# Nanobody design against a Prevotellaceae DUF4248 domain-containing protein

Target, the DUF4248 protein (possibly one domain of it): MSIKNQSTTDAQTSPAMGRTELAQHYFPYIQPQNAWQKLRALLRDEPALAYLTTLRRRTFLPNEVNMIFQHLGRP

Starting nanobody, numbered sequentially: QVQLQESGGGLVQAGGSLRLSCAASGSTSSINRMGWYRQAPGKEREFVAGIGSDGNTNYADSVKGRFTISRDNDTVYLQMNSLKPEDTAVYYCAAYVMYRGPDTIITRYWGQGTQVTVSS

The two are predicted to dock like this:
Amino acid sequence: MSIKNQSTTDAQTSPAMGRTELAQHYFPYIQPQNAWQKLRALLRDEPALAYLTTLRRRTFLPNEVNMIFQHLGRP
Amino acid sequence: QVQLQESGGGLVQAGGSLRLSCAASGSTSSINRMGWYRQAPGKEREFVAGIGSDGNTNYADSVKGRFTISRDNDTVYLQMNSLKPEDTAVYYCAAYVMYRGPDTIITRYWGQGTQVTVSS
Repeated sequence: MSIKNQSTTDAQTSPAMGRTELAQHYFPYIQPQNAWQKLRALLRDEPALAYLTTLRRRTFLPNEVNMIFQHLGRP
Repeated sequence: QVQLQESGGGLVQAGGSLRLSCAASGSTSSINRMGWYRQAPGKEREFVAGIGSDGNTNYADSVKGRFTISRDNDTVYLQMNSLKPEDTAVYYCAAYVMYRGPDTIITRYWGQGTQVTVSS
């Protein structure tokens, strides 16, 4: 059991989310990879978010999810 | 279709203030967020401030505490205080429009821009 208290207990939590999972919140009725491609294009075109398209990982951290919502609007 | 028209730019001395306005027209009921971007010569366009239909705001770190975005129906304002020469740029209004459905469409519209020049 880790003693690192990374999860603060206050209301700032935004769960980490897979990139395809997040994309499906915006585009719920198309195939997951197609949803990701649509989200990726939006991220690439938004100056503050473009760096998210260059990450090696396939998961967005909570602050990254929040940034996406703040710039594109909530799904 | 949404059209955006900026106004309020101009020349101002460092330390001064300007208020930009952006009027949206057309199919404005689907606007999810509006905001301001800026582009200085030789630089990429960068985000400045945004406001959602729910009133939630966000700001670039470089303007936080100096700039305030606000919205009155289909018009968005940017109050720019304590202006610095580094704020010199063309300021563009933008709107993200979301049409939710089986094939959700998210589109961003741009205005033509308004010049802000801050002299030292």

Every structure and binding outcome here was computed, and none was measured.

## CDR3 and the target's helical surface

The first mutant carried I106→L, at a CDR3 position that packed against target Y26, F27 and L42. It was a much poorer predicted binder. Leucine kept target Y26 and L42 but lost F27, and binder Y96 lost target H71. In this background, moving the side chain's branch point apparently disturbed the fit.

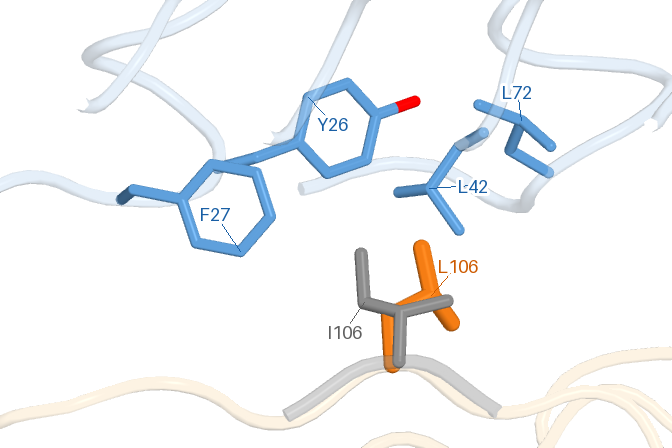
I106→L beside target Y26, F27, L42 and L72, with the old side chain gray, the new one orange and target residues blue. Here and below, any dashes link polar atoms that lie close in one sampled model; the text goes by what most predictions agree on, which may be fewer bonds.

The next mutant combined S29→D/R33→Y/Y96→R/I105→E. Binder R33, in CDR1, lay against target Q70 and H71 and hydrogen-bonded to the Q70 backbone. Binder Y96, in CDR3, hydrogen-bonded to target E46 and packed on H71 and L72, while binder S29 and I105 had no stable partners. Predicted affinity was lower. Y33 kept the packing without the hydrogen bond, R96 formed a salt bridge with target E46 but left H71, and D29 and E105 gained nothing. The new charge pair may not have repaid the losses.

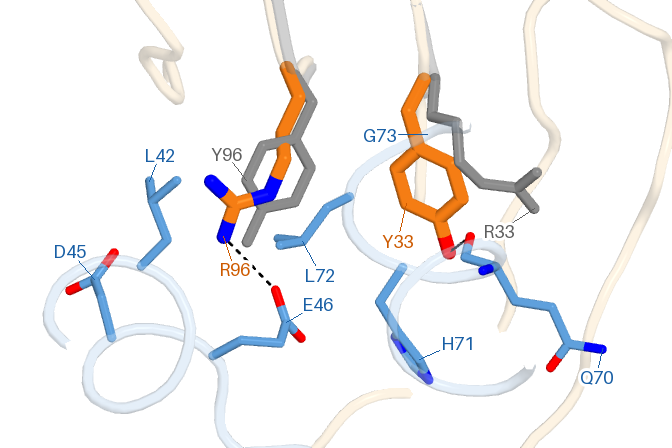
Y96→R and R33→Y near target E46, Q70, H71 and L72.

## CDR3 and the acidic patch

Y96→R/R108→Y replaced both CDR3 partners of target E46. Binder R108 had formed salt bridges with target D45 and E46, also packing on D45 and hydrogen-bonding to its backbone. The calculation strongly disfavored the pair and gave no reliable binding mode. An arginine at 96 seemingly could not stand in for the one at 108.

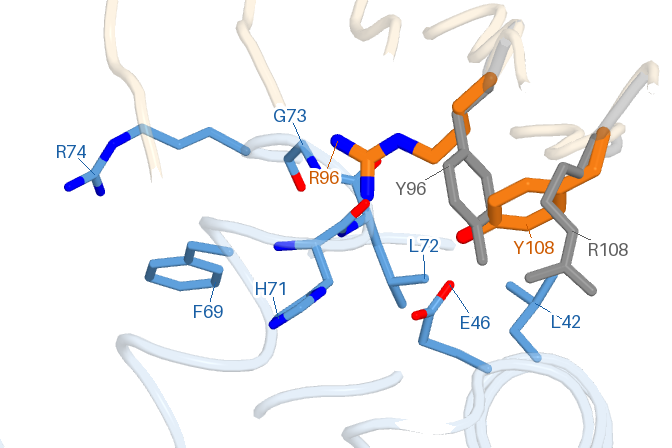
Y96→R/R108→Y laid onto the parent sequence's pose, near target L42, E46, H71 and L72.

I105→E alone altered a CDR3 residue with no lasting target contact. It was predicted to be neutral and was not kept. The glutamate found no partner either.

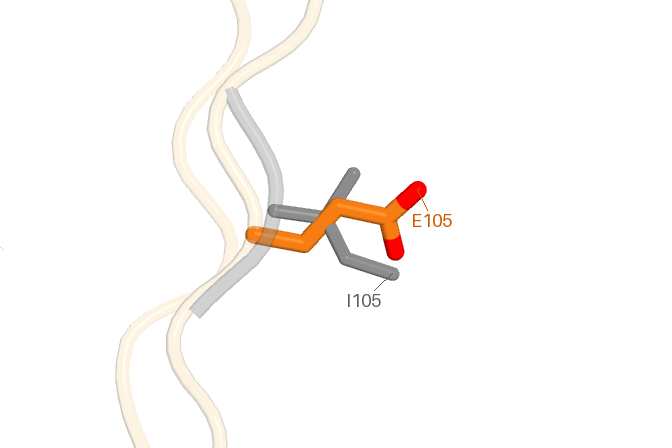
I105→E, with no target residue close enough to show.

R108→N shortened and neutralized the side chain that paired with target D45 and E46. Predicted affinity was far lower, and the complex could not be modelled with confidence. This single change suggested that the acidic patch needed arginine's charge, its reach or both.

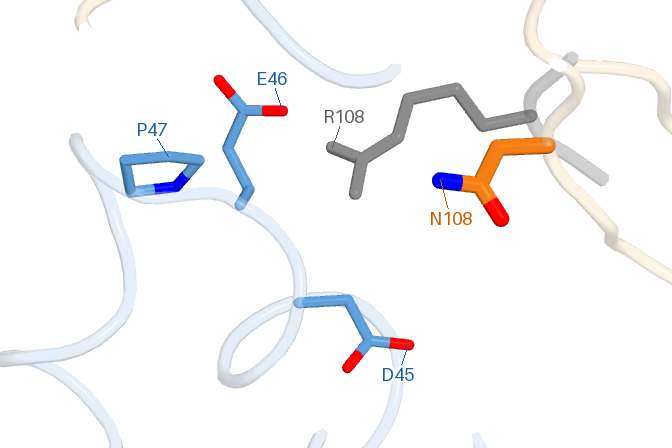
R108→N beside target D45, E46 and P47.

T57→N/M98→R/P102→V/T104→E spanned CDR2 and CDR3. Binder M98 packed on target Y26 and P75, and binder T104 met target F27 and hydrogen-bonded to the Y26 backbone. Binder T57 and P102 only grazed target Q70 and Y29, respectively. The set was predicted to be highly deleterious and yielded no dependable pose. Placing charges against nonpolar rings was a plausible cause, though no change was isolated.

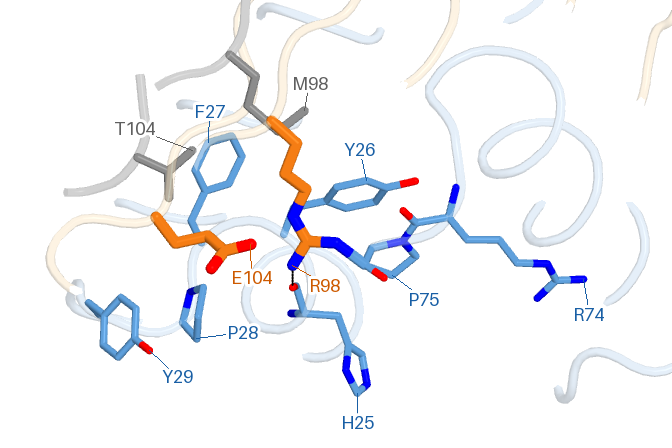
M98→R and T104→E near target Y26, F27, R74 and P75.

## CDR1 and the target's C-terminal segment

R33→V/N56→S removed the arginine on target Q70 and H71 and trimmed a CDR2 residue that brushed Q70. This mutant was a better predicted binder and became the parent sequence. V33 only skimmed target residues 70–73 and S56 had no steady contact, but binder N32 gained packing on target G73 and a hydrogen bond to the R74 backbone. Smaller side chains may have let CDR1 settle closer.

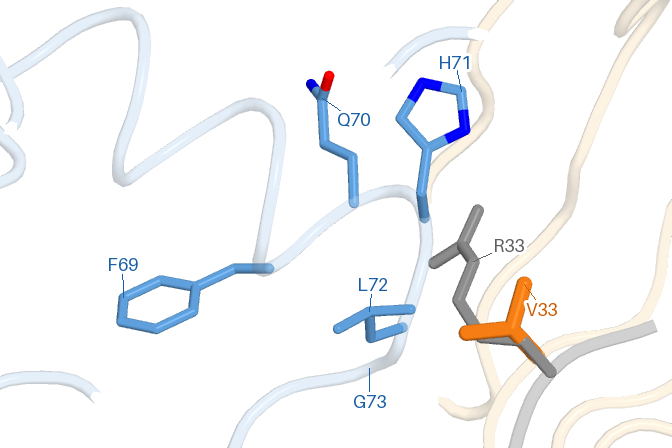
R33→V beside target Q70, H71, L72 and G73.

M34→V changed a CDR1 residue that did not engage the target. The calculation favored it, and it was carried forward. V34 made no contact itself, but binder V33 now packed on target L72, while binder R108 lost its salt bridge to target D45. Position 34 usually faces the nanobody core, so valine may have acted by repositioning the loop.

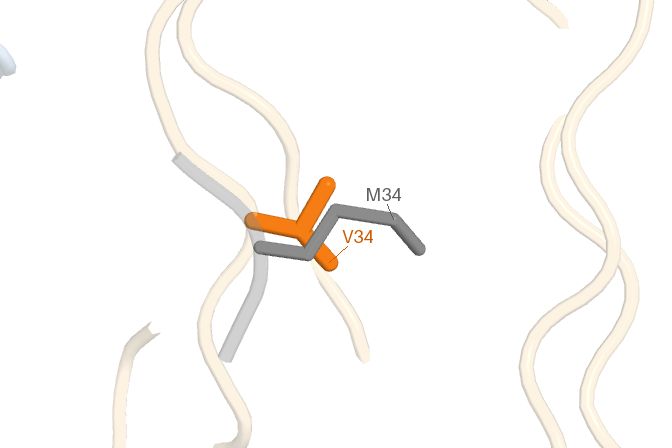
M34→V, with no target residue within drawing range.

## The CDR3 tip and return strand

P102→N replaced a CDR3 proline that lightly touched target Y29. Predicted affinity was essentially unchanged, and the parent sequence stood. Asparagine made the same glancing contact, suggesting little dependence on the proline ring.

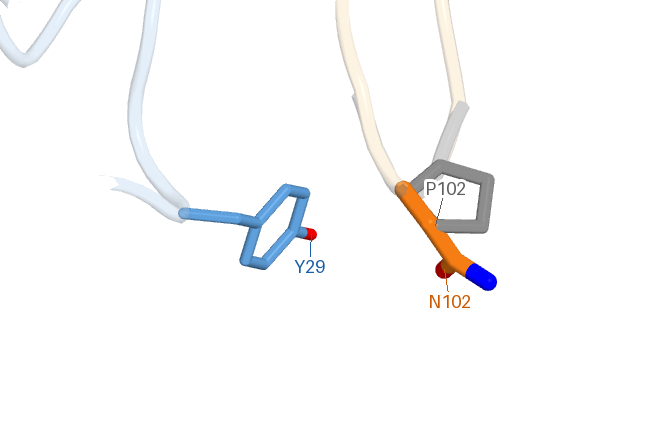
P102→N next to target Y29.

S30→G/S56→T/I105→E/I106→L revisited two earlier changes in a new background. Of the old residues, only binder I106 had steady contacts, with target Y26, F27 and L42. Predicted affinity was higher, and this became the parent sequence. E105 formed a salt bridge with target K38, and L106 kept the isoleucine's partners while adding target L72. G30 and T56 stayed off the target, and binder R100 lost its hydrogen bond to the target R74 backbone. Earlier, I106→L alone had been predicted to be highly deleterious and I105→E neutral. Their effects probably depended on each other or on the other changes, and none could be credited individually.

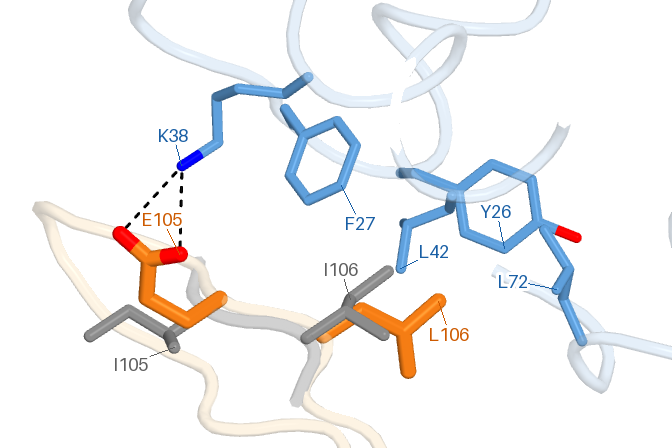
I106→L and I105→E among target Y26, F27, K38, L42 and L72.

## The CDR3 strand leading to the tip

Y96→F/R100→L removed polar groups from CDR3. By now binder Y96 packed on target L42, E46, H71 and L72 and hydrogen-bonded to E46, while binder R100 hydrogen-bonded to the target P75 backbone. The mutant was a far poorer predicted binder. F96 retained only target H71 and L72, L100 disengaged, and binder E105 lost target K38. Neither new side chain could donate a hydrogen bond, which likely contributed.

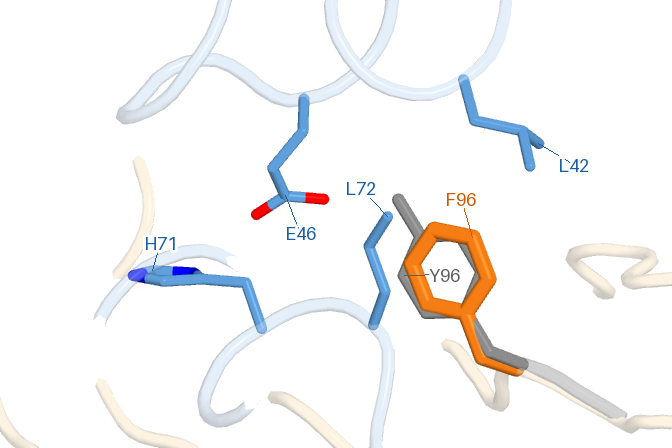
Y96→F beside target L42, E46, H71 and L72.

M98→R/E105→I replaced the methionine on target Y26 and P75 and the glutamate paired with target K38. The calculation heavily disfavored it. R98 stayed on target P75 and hydrogen-bonded to the R74 and P75 backbone but left Y26, while I105 merely brushed target F27. Contacts shifted elsewhere too: binder R108 regained its salt bridge to target D45, but binder R100 lost its bond to target P75. The gains apparently did not offset the lost packing and K38 pairing.

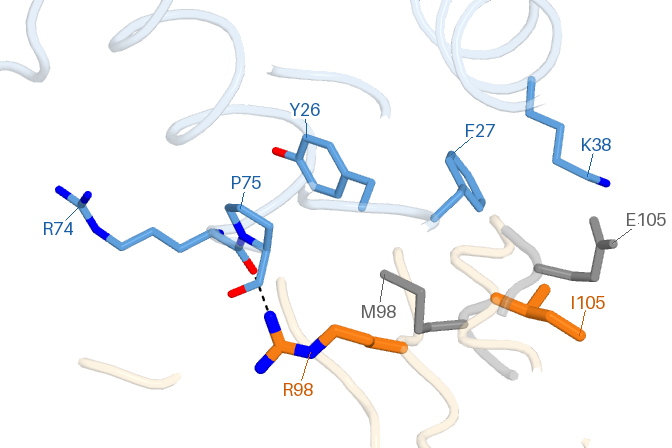
M98→R and E105→I near target Y26, F27, K38, R74 and P75.

Y96→L/G101→R changed the tyrosine spanning target L42, E46, H71 and L72 and a glycine just reaching target Y29. Predicted affinity was lower. L96 held only target L72, R101 found no partner, and binder M98, R100 and L106 lost target Y26, P75 and L72, respectively. Leucine may have underfilled the site, or losing glycine may have strained the loop.

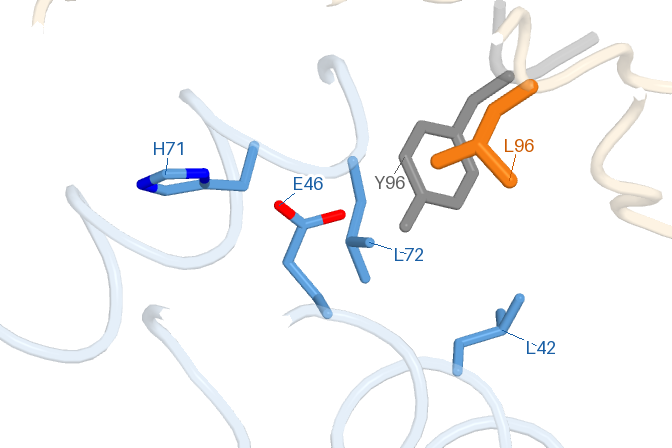
Y96→L beside target L42, E46, H71 and L72.

Y96→E/R108→Y again altered the CDR3 residues facing target D45 and E46. The pair was predicted to be severely deleterious, with no trustworthy pose. Adding a carboxylate beside an acidic patch while removing its positive partner probably caused repulsion.

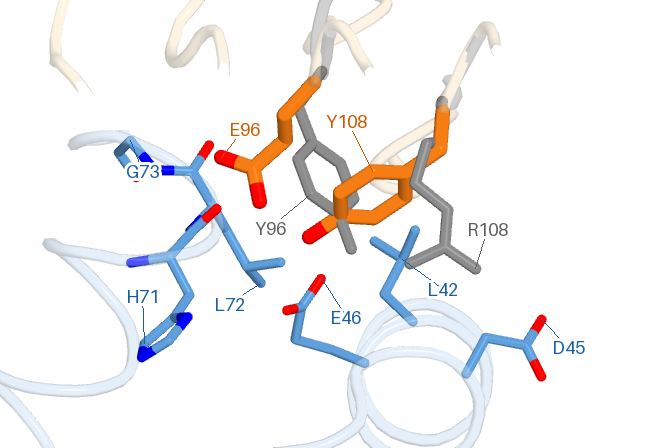
Y96→E/R108→Y overlaid on the parent sequence's pose, near target D45, E46, H71 and L72.

R100→F on its own removed the arginine bonded to the target P75 backbone. It was disfavored by the calculation. Phenylalanine made no stable contact, and binder Y96 stopped packing on target E46. The target's C-terminus seemed to suit a flexible hydrogen-bond donor better than a nonpolar ring.

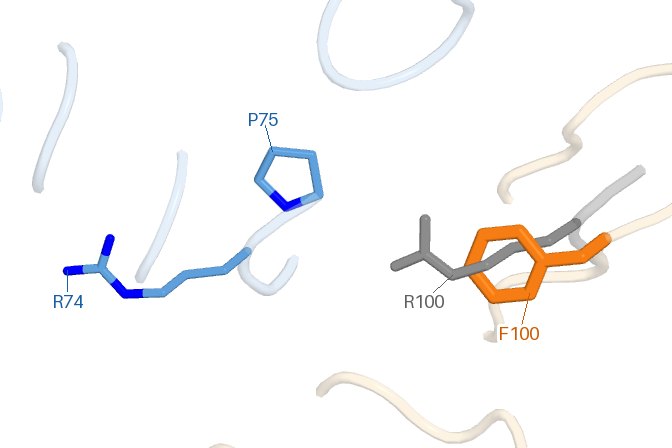
R100→F near target R74 and P75.

Y96→F/M98→I removed the hydroxyl bonded to target E46 and shortened the residue lying on target Y26 and P75. Predicted affinity was much lower. F96 again held only target H71 and L72, and I98 lost target Y26 and scarcely reached P75. Both the hydroxyl and methionine's length may have mattered.

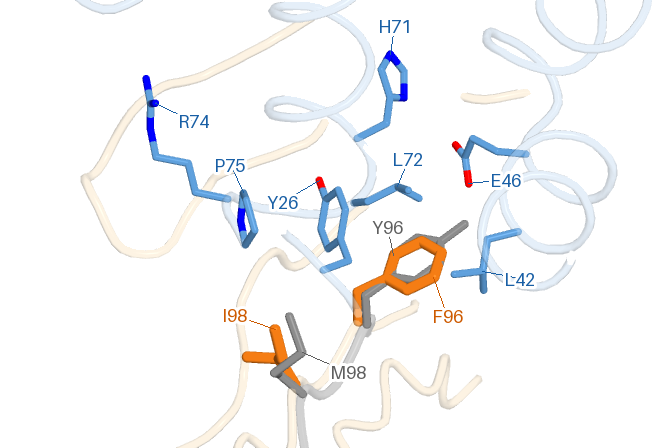
Y96→F/M98→I near target Y26, L42, E46, H71, L72, R74 and P75.

## The interface as a whole

The best design carried S30→G/R33→V/M34→V/N56→T/I105→E/I106→L. It was a far better predicted binder than the start, with a confidently modelled interface.

Final nanobody: QVQLQESGGGLVQAGGSLRLSCAASGSTSGINVVGWYRQAPGKEREFVAGIGSDGTTNYADSVKGRFTISRDNDTVYLQMNSLKPEDTAVYYCAAYVMYRGPDTELTRYWGQGTQVTVSS

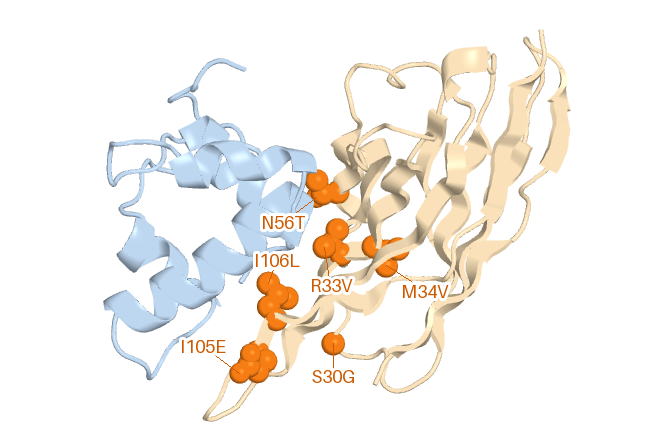
The final complex, with the target pale blue, the binder pale orange and side chains that differ from the start as orange spheres.

The predictions favored a nonpolar center ringed by polar contacts. Binder Y96, M98 and L106 together covered target Y26, F27, L42, H71, L72 and P75. Position 96 fared best with tyrosine, which also bonded to target E46, and 98 with a long, unbranched methionine, although neither was changed alone. Leucine at 106 and glutamate at 105, facing target K38, were favored only as part of a combination.

At the rim, the predictions favored arginine at 108 for target D45 and E46, and at 100 for the target's C-terminal backbone. Valines at 33 and 34 accompanied closer CDR1 contact with target L72 to R74, where binder N32 bonded to the backbone. Binder Y37, F47, D54 and N58, never varied, supplied further contacts with target E46, P47, Q70, H71 and R74.

On these predictions, a design should avoid removing the charge at 108, placing nonpolar residues at 100, or giving up the tyrosine at 96 or the methionine at 98. Changes at 105 and 106 are best reassessed whenever the surrounding loops change.